# Fitting a nanobody to a DUF433 domain-containing protein

A loop arginine stood out at this site on the target, a bacterial DUF433 domain-containing protein. The site also included a methionine, a tyrosine-bearing loop and a stretch of helix.

Target sequence: MGFQRISADPGRMGGLPTIRDTRVTVTAVLGQLAAGQTPQDIVRDYPYLELDDIYAALAFASATLAEREMPFVAA

Starting nanobody (VHH): EVKLVESGGGLVQPGGSLRLSCAASGSISRIDFMGWYRQTPGKQRDLVADIDGGGSTRYGDSVKGRFTISRDNTKNTVYLQMNSLKPEDTAVYYCYGQFDNYPLYWGQGTQVTVSS

Predicted complex (target, then binder):
Amino acid sequence: MGFQRISADPGRMGGLPTIRDTRVTVTAVLGQLAAGQTPQDIVRDYPYLELDDIYAALAFASATLAEREMPFVAA
Amino acid sequence: EVKLVESGGGLVQPGGSLRLSCAASGSISRIDFMGWYRQTPGKQRDLVADIDGGGSTRYGDSVKGRFTISRDNTKNTVYLQMNSLKPEDTAVYYCYGQFDNYPLYWGQGTQVTVSS
């Protein structure tokens, strides 16, 4: 699966997935959305981000979660 | 909360050097990244340099080879050594940083003026 706006490099942010080659991680985008920031707020606060970068982070997270099993099942 | 305190700006002649400092204070458990952007009137902010928690550095194309960013992990402080300064380096230099995933913090900015 290809995510043109998401990359990972062991030498950047400890290898975490980021928006392109920036320092903005997917987890930072998700954390801010979860804290109530809008995509427009995030783009305003980070140089060189675009609105489509926020949606790419969401799409990447959605695809990643769909591939992983989360331990929320009661025993 | 985190506060960023900048120092070291000023007036300098072309070819001169200047060292900026930015100290982060407050509730900091880790540094995701810290660095500097600069802005001239009427223009967008441009990346000058930043450094992440693992020590990886980035530089803007116009400052590579002349500026060096470094960090003192024990003081939560970053330094920008600016050598071979040119009139086009004149700008307000803003420290920025991110700690514990979010949010992004900005300093007040410090003026650097390179003029004969």

Numbering runs sequentially along each chain and follows no antibody scheme. At the start, the binder's CDR1 and CDR2 surrounded that arginine, target R23. CDR3 lay along the target helix from T27 to A35 and reached Y46, while the framework met target P47 and Y48. All structures and outcomes came from comparing computed models, and none was measured. Each mutant was built from the best design so far and compared with it.

## 1. Y96I

The predicted effect of Y96I on binding was favorable. Neither the tyrosine nor the isoleucine at this CDR3 position kept a steady contact with the target, so the contacts did not explain the gain. The mutation was carried forward.

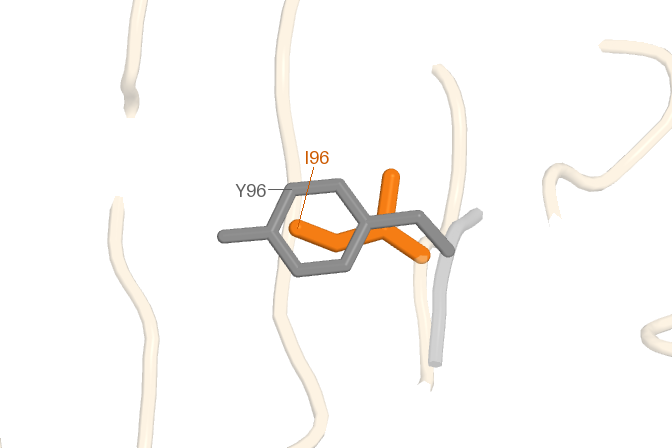
Y96I, with the old side chain gray and the new one orange; target residues, blue in close-ups, were too distant to draw. These views use one predicted model apiece and draw its polar contacts as dashes; only those that persist from model to model count as bonds in the text.

## 2. Q98L

Q98L sharply lowered predicted affinity. The CDR3 glutamine had hydrogen-bonded to target Y46, and with leucine the binder could not be placed reliably. Leucine cannot form that bond, but this mutant did not separate the bond's loss from a poor fit of the new shape.

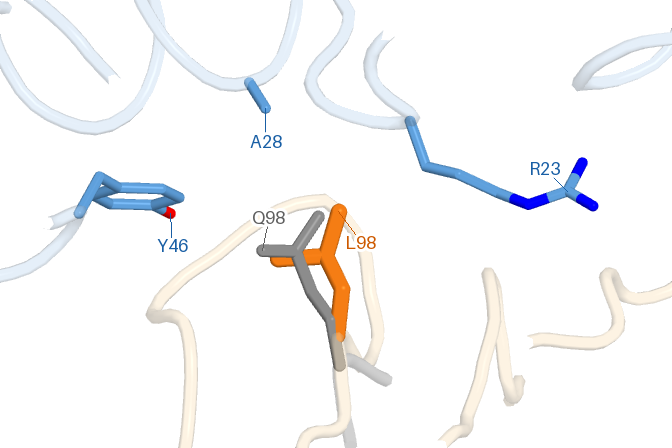
Q98L with target R23, A28 and Y46.

## 3. D32W and D52I

Given D32W and D52I, expected binding was greatly diminished. Binder D32 in CDR1 had only grazed target M13. D52 in CDR2 had rested against target M13 and R23, hydrogen-bonding to the methionine's backbone and forming a salt bridge with the arginine. No dependable complex emerged, and either mutation could have been responsible.

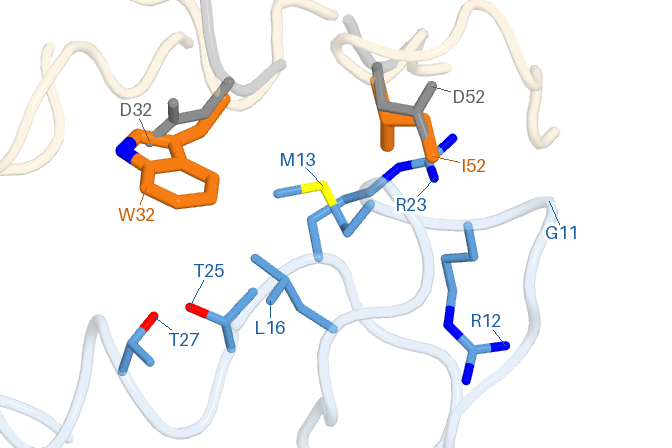
D32W and D52I, overlaid on the earlier pose, with target R12, M13 and R23.

## 4. D32N

Once D32N was introduced, the modelled interaction weakened severely, and the binder's position became uncertain. Asparagine keeps aspartate's size but drops its charge, so the charge may have mattered. The aspartate's faint contact with target M13 did not account for so large a loss.

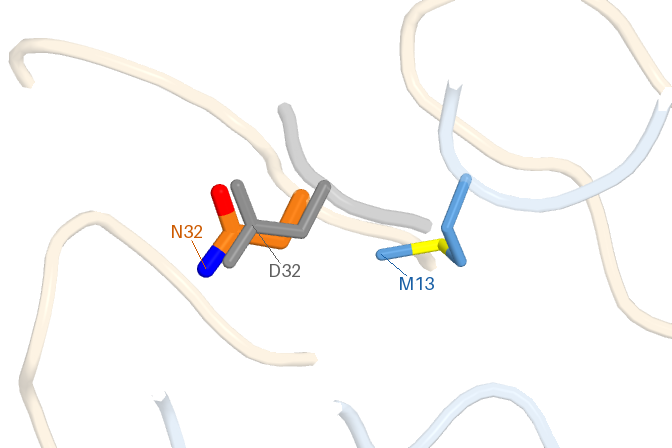
D32N beside target M13.

## 5. T57D and R58D

Predicted binding after T57D and R58D was about unchanged. In CDR2, position 57 brushed target R23 with either side chain. Binder R58 had pressed its positive charge against that arginine, whereas D58 formed salt bridges with target R12 and R23. However, framework D46 and L47 lost hydrogen bonds to target Y48, perhaps offsetting the better charge match. The pair was not kept.

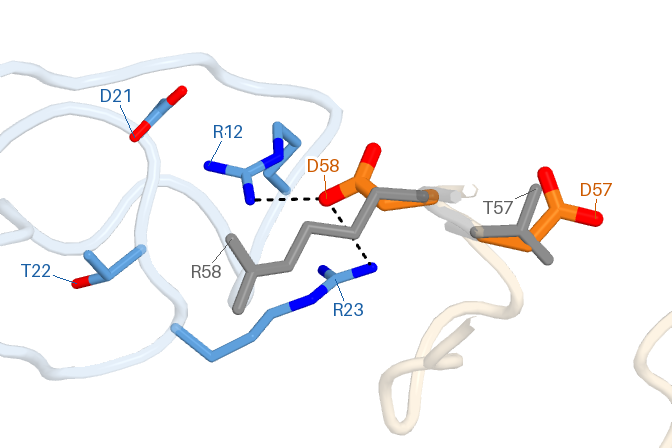
T57D and R58D with target R12, D21 and R23.

## 6. D50Q and N101M

The computed outcome of D50Q with N101M was strongly negative for binding. Binder D50 in CDR2 had formed a salt bridge with target R23, and N101 in CDR3 had hydrogen-bonded to target T27 and A28. Glutamine lacks the charge and methionine the polar amide, but with no trustworthy structure for the double mutant, their shares of the loss stayed unknown.

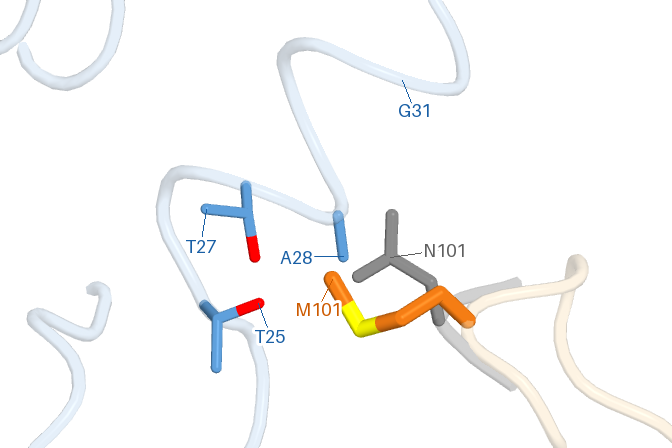
N101M, overlaid on the earlier pose, with target T25, T27 and A28.

## 7. R58D and Q98V

R58D with Q98V was predicted to be highly favorable. D58 again replaced a like-charge pairing with salt bridges to target R12 and R23. V98 gave up the hydrogen bond to target Y46 and made no lasting contact. Binder S56 also lost its bond to the target G11 backbone, and binder Y102 left target A35.

The bond from position 98 was evidently dispensable here, suggesting that leucine's problem had been shape. Neither mutation was tried alone, so the credit belonged to the pair, and both were carried forward.

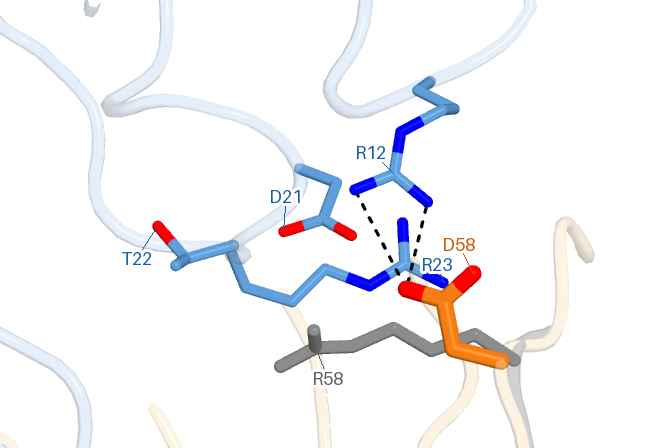
R58D with target R12, D21 and R23.

## 8. D58Y

D58Y cut modelled affinity steeply. The salt bridges to target R12 and R23 disappeared, and the tyrosine merely skimmed R23. Binder S56 regained its bond to target G11, while binder L47 lost its backbone bond to target Y48. A negative charge seemed to suit these arginines much better than a neutral ring.

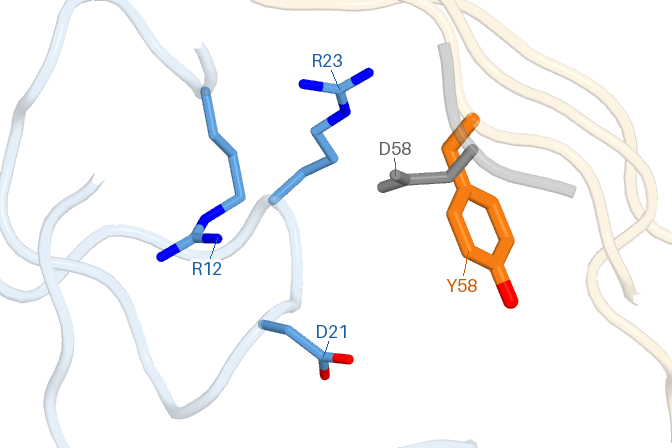
D58Y with target R12, D21 and R23.

## 9. N101R and Y102F

With N101R and Y102F, binding was expected to diminish. R101 still lay against target T27 but lacked asparagine's hydrogen bonds to T27 and A28. Next along CDR3, F102 kept the ring against target G31 and Q32 and added A28. The missing bonds were the likelier cause, although the mutations were not separated.

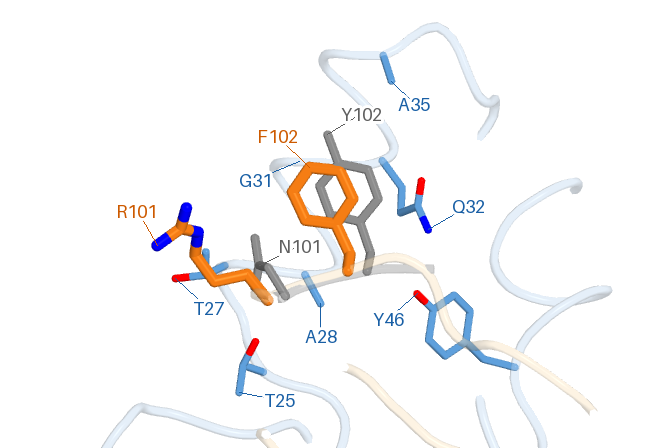
N101R and Y102F with target T27, A28, G31 and Q32.

## 10. Y102W and L104P

Once Y102W and L104P were in place, the predicted interaction became much weaker. The larger W102 no longer sat on target G31 and Q32, only glancing off Q32 and Y46. P104 retained leucine's contact with target Y46 and added D45. Binder N101 and P103 picked up contacts with target Q32, but N101 lost its bonds to T27, suggesting that CDR3 had shifted.

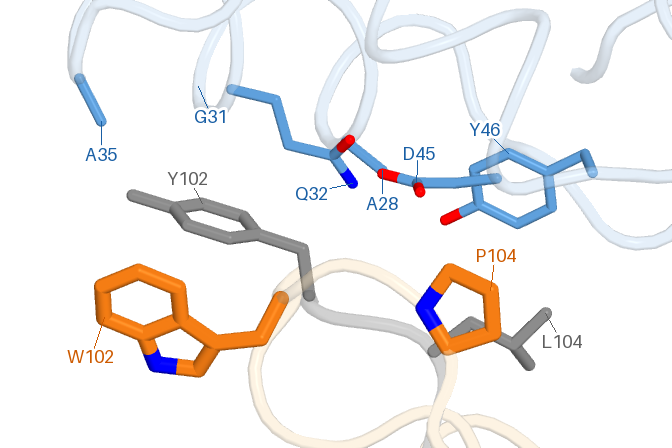
Y102W and L104P with target G31, Q32, D45 and Y46.

## 11. F33E and Y102T

Modelled binding after F33E and Y102T was greatly reduced, with no reliable bound arrangement. Binder F33 in CDR1 had covered target M13 and R23, and Y102 had lain on the target helix at G31 and Q32. Swapping both rings for smaller polar groups probably removed useful packing, though neither could be singled out.

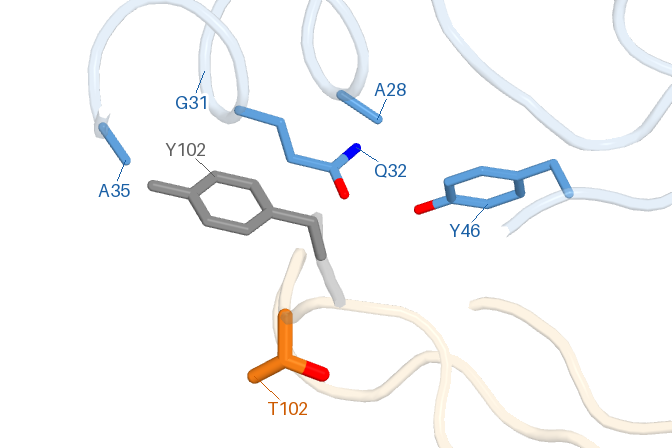
Y102T, overlaid on the earlier pose, with target G31, Q32 and A35.

## 12. N101D

Against the best design so far, N101D was computed to be negative for binding. Aspartate hardly reached target T27 and A28, and the hydrogen bonds there vanished. Binder Y102 gained contact with target A28, while binder L47 lost its bond to target Y48. Asparagine's side chain can donate hydrogen bonds and aspartate's cannot, which may explain the difference.

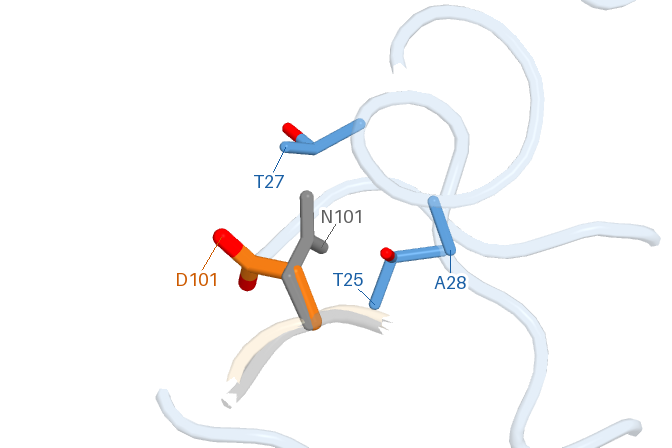
N101D with target T25, T27 and A28.

## 13. I51L

I51L had essentially no predicted effect. Both isomers made only marginal contact with target R23 from CDR2, so the swap apparently changed little that the target could sense. Isoleucine stayed.

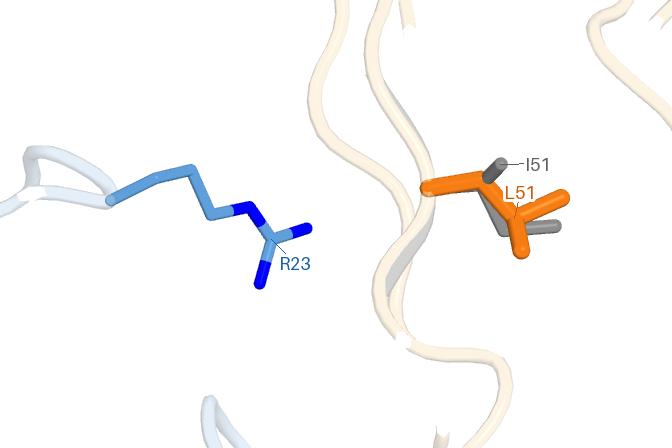
I51L beside target R23.

## 14. P103Y

P103Y lowered expected affinity drastically and left the binding mode unresolved. The proline had only lightly touched target Q32 and Y46, too little to explain the loss. Its rigid ring may have held CDR3 in shape, or tyrosine may have been too bulky.

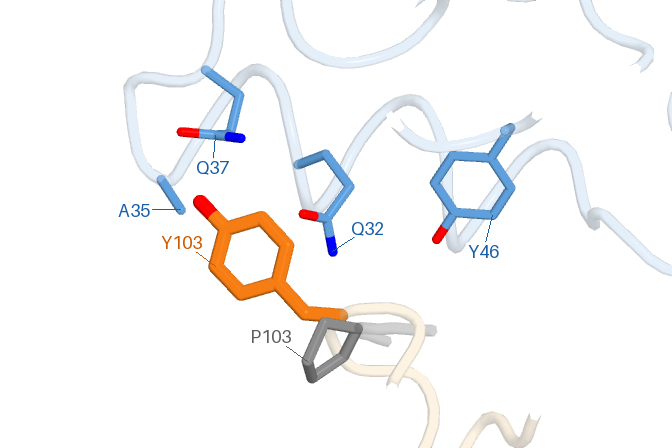
P103Y with target Q32, A35, Q37 and Y46.

## 15. F33S and D50W

Given F33S and D50W, far poorer binding was expected, and no convincing complex formed. Binder F33 had leaned on target M13 and R23, while D50 had paired with the arginine's charge. Serine offers little surface and tryptophan brings bulk without charge, so either could have spoiled the fit.

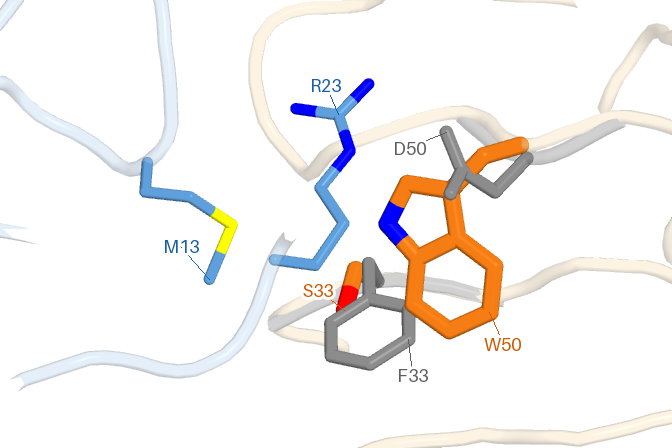
F33S and D50W, overlaid on the earlier pose, with target M13 and R23.

## 16. F33E and N101S

Once F33E and N101S were introduced, the computed interaction weakened greatly and its geometry became doubtful. The mutant lacked both the ring that had met target M13 and R23 and the amide that had bonded to target T27 and A28. Glutamate's charge might seem suited to arginine, but F33E, always tried with another mutation, showed no sign of helping.

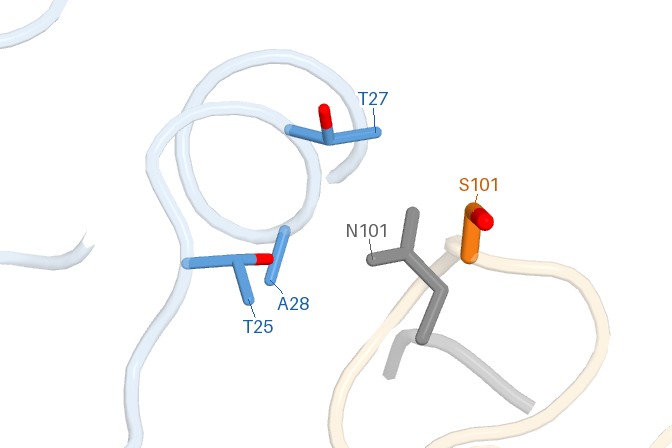
N101S with target T25, T27 and A28.

## 17. D52I

Predicted binding after D52I alone was severely reduced, and the binder found no dependable position. Isoleucine could supply neither the salt bridge to target R23 nor the hydrogen bond to the target M13 backbone, which probably explained the loss. The mutation was thus damaging even without D32W.

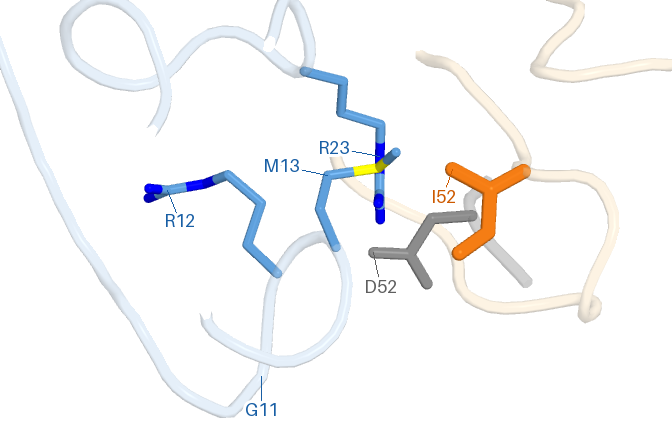
D52I with target G11, R12, M13 and R23.

## 18. L104F

The computed outcome of L104F was negative for binding. Phenylalanine kept leucine's contact with target Y46 and also reached V24 and Q32. Binder Y37 and I96 gained contacts with target Y46, and binder W106 bonded to the target D45 backbone. Yet binder N101 lost its hydrogen bonds to target T27 and A28, so the added bulk may have displaced CDR3 from more valuable contacts.

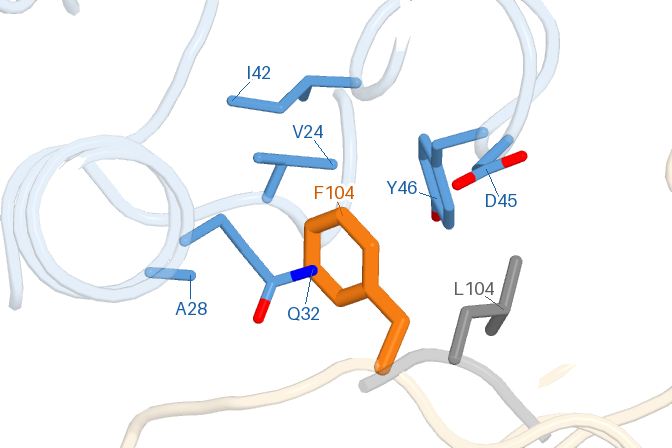
L104F with target V24, Q32, D45 and Y46.

## The final design

The best design overall was mutant 7, carrying Y96I, R58D and Q98V. Its predicted binding was far better than the starting design's, with moderate confidence in the modelled interface.

Final sequence: EVKLVESGGGLVQPGGSLRLSCAASGSISRIDFMGWYRQTPGKQRDLVADIDGGGSTDYGDSVKGRFTISRDNTKNTVYLQMNSLKPEDTAVYYCIGVFDNYPLYWGQGTQVTVSS

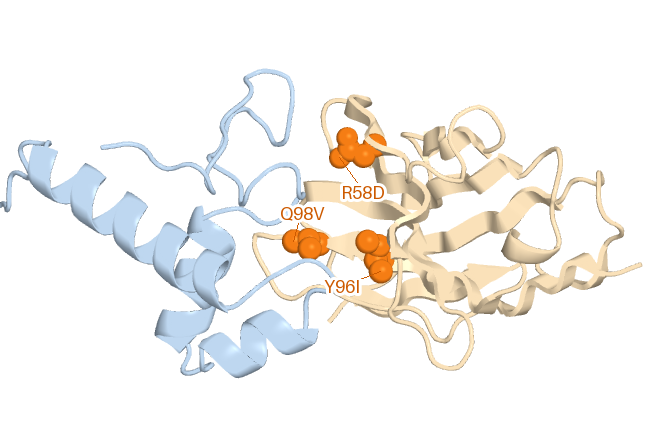
The final complex, with the target pale blue, the binder pale orange and side chains that differ from the start as orange spheres.

## What this target wants from a binder

The predictions favored an acidic CDR2 around target R23. Binder D50, D52 and D58 formed salt bridges with it, D58 also reached target R12, and the ring of binder F33 covered target M13 and R23. Single mutations supported D52 and D58, whereas the evidence for F33 and D50 came from double mutants.

In CDR3, the models preferred a hydrogen-bonding asparagine at 101 for target T27 and A28, and a leucine at 104 against target Y46. Binder Y102 lay on target G31 and Q32, though it was never changed alone. Framework Y37, L47 and W106, left untested, covered target P47 and Y48.

The predictions argued against neutralizing binder D32, D52 or D58, placing leucine at 98, or putting an aromatic ring at 103 or 104. Extra packing was not favored when it came at the cost of the hydrogen bonds from binder N101.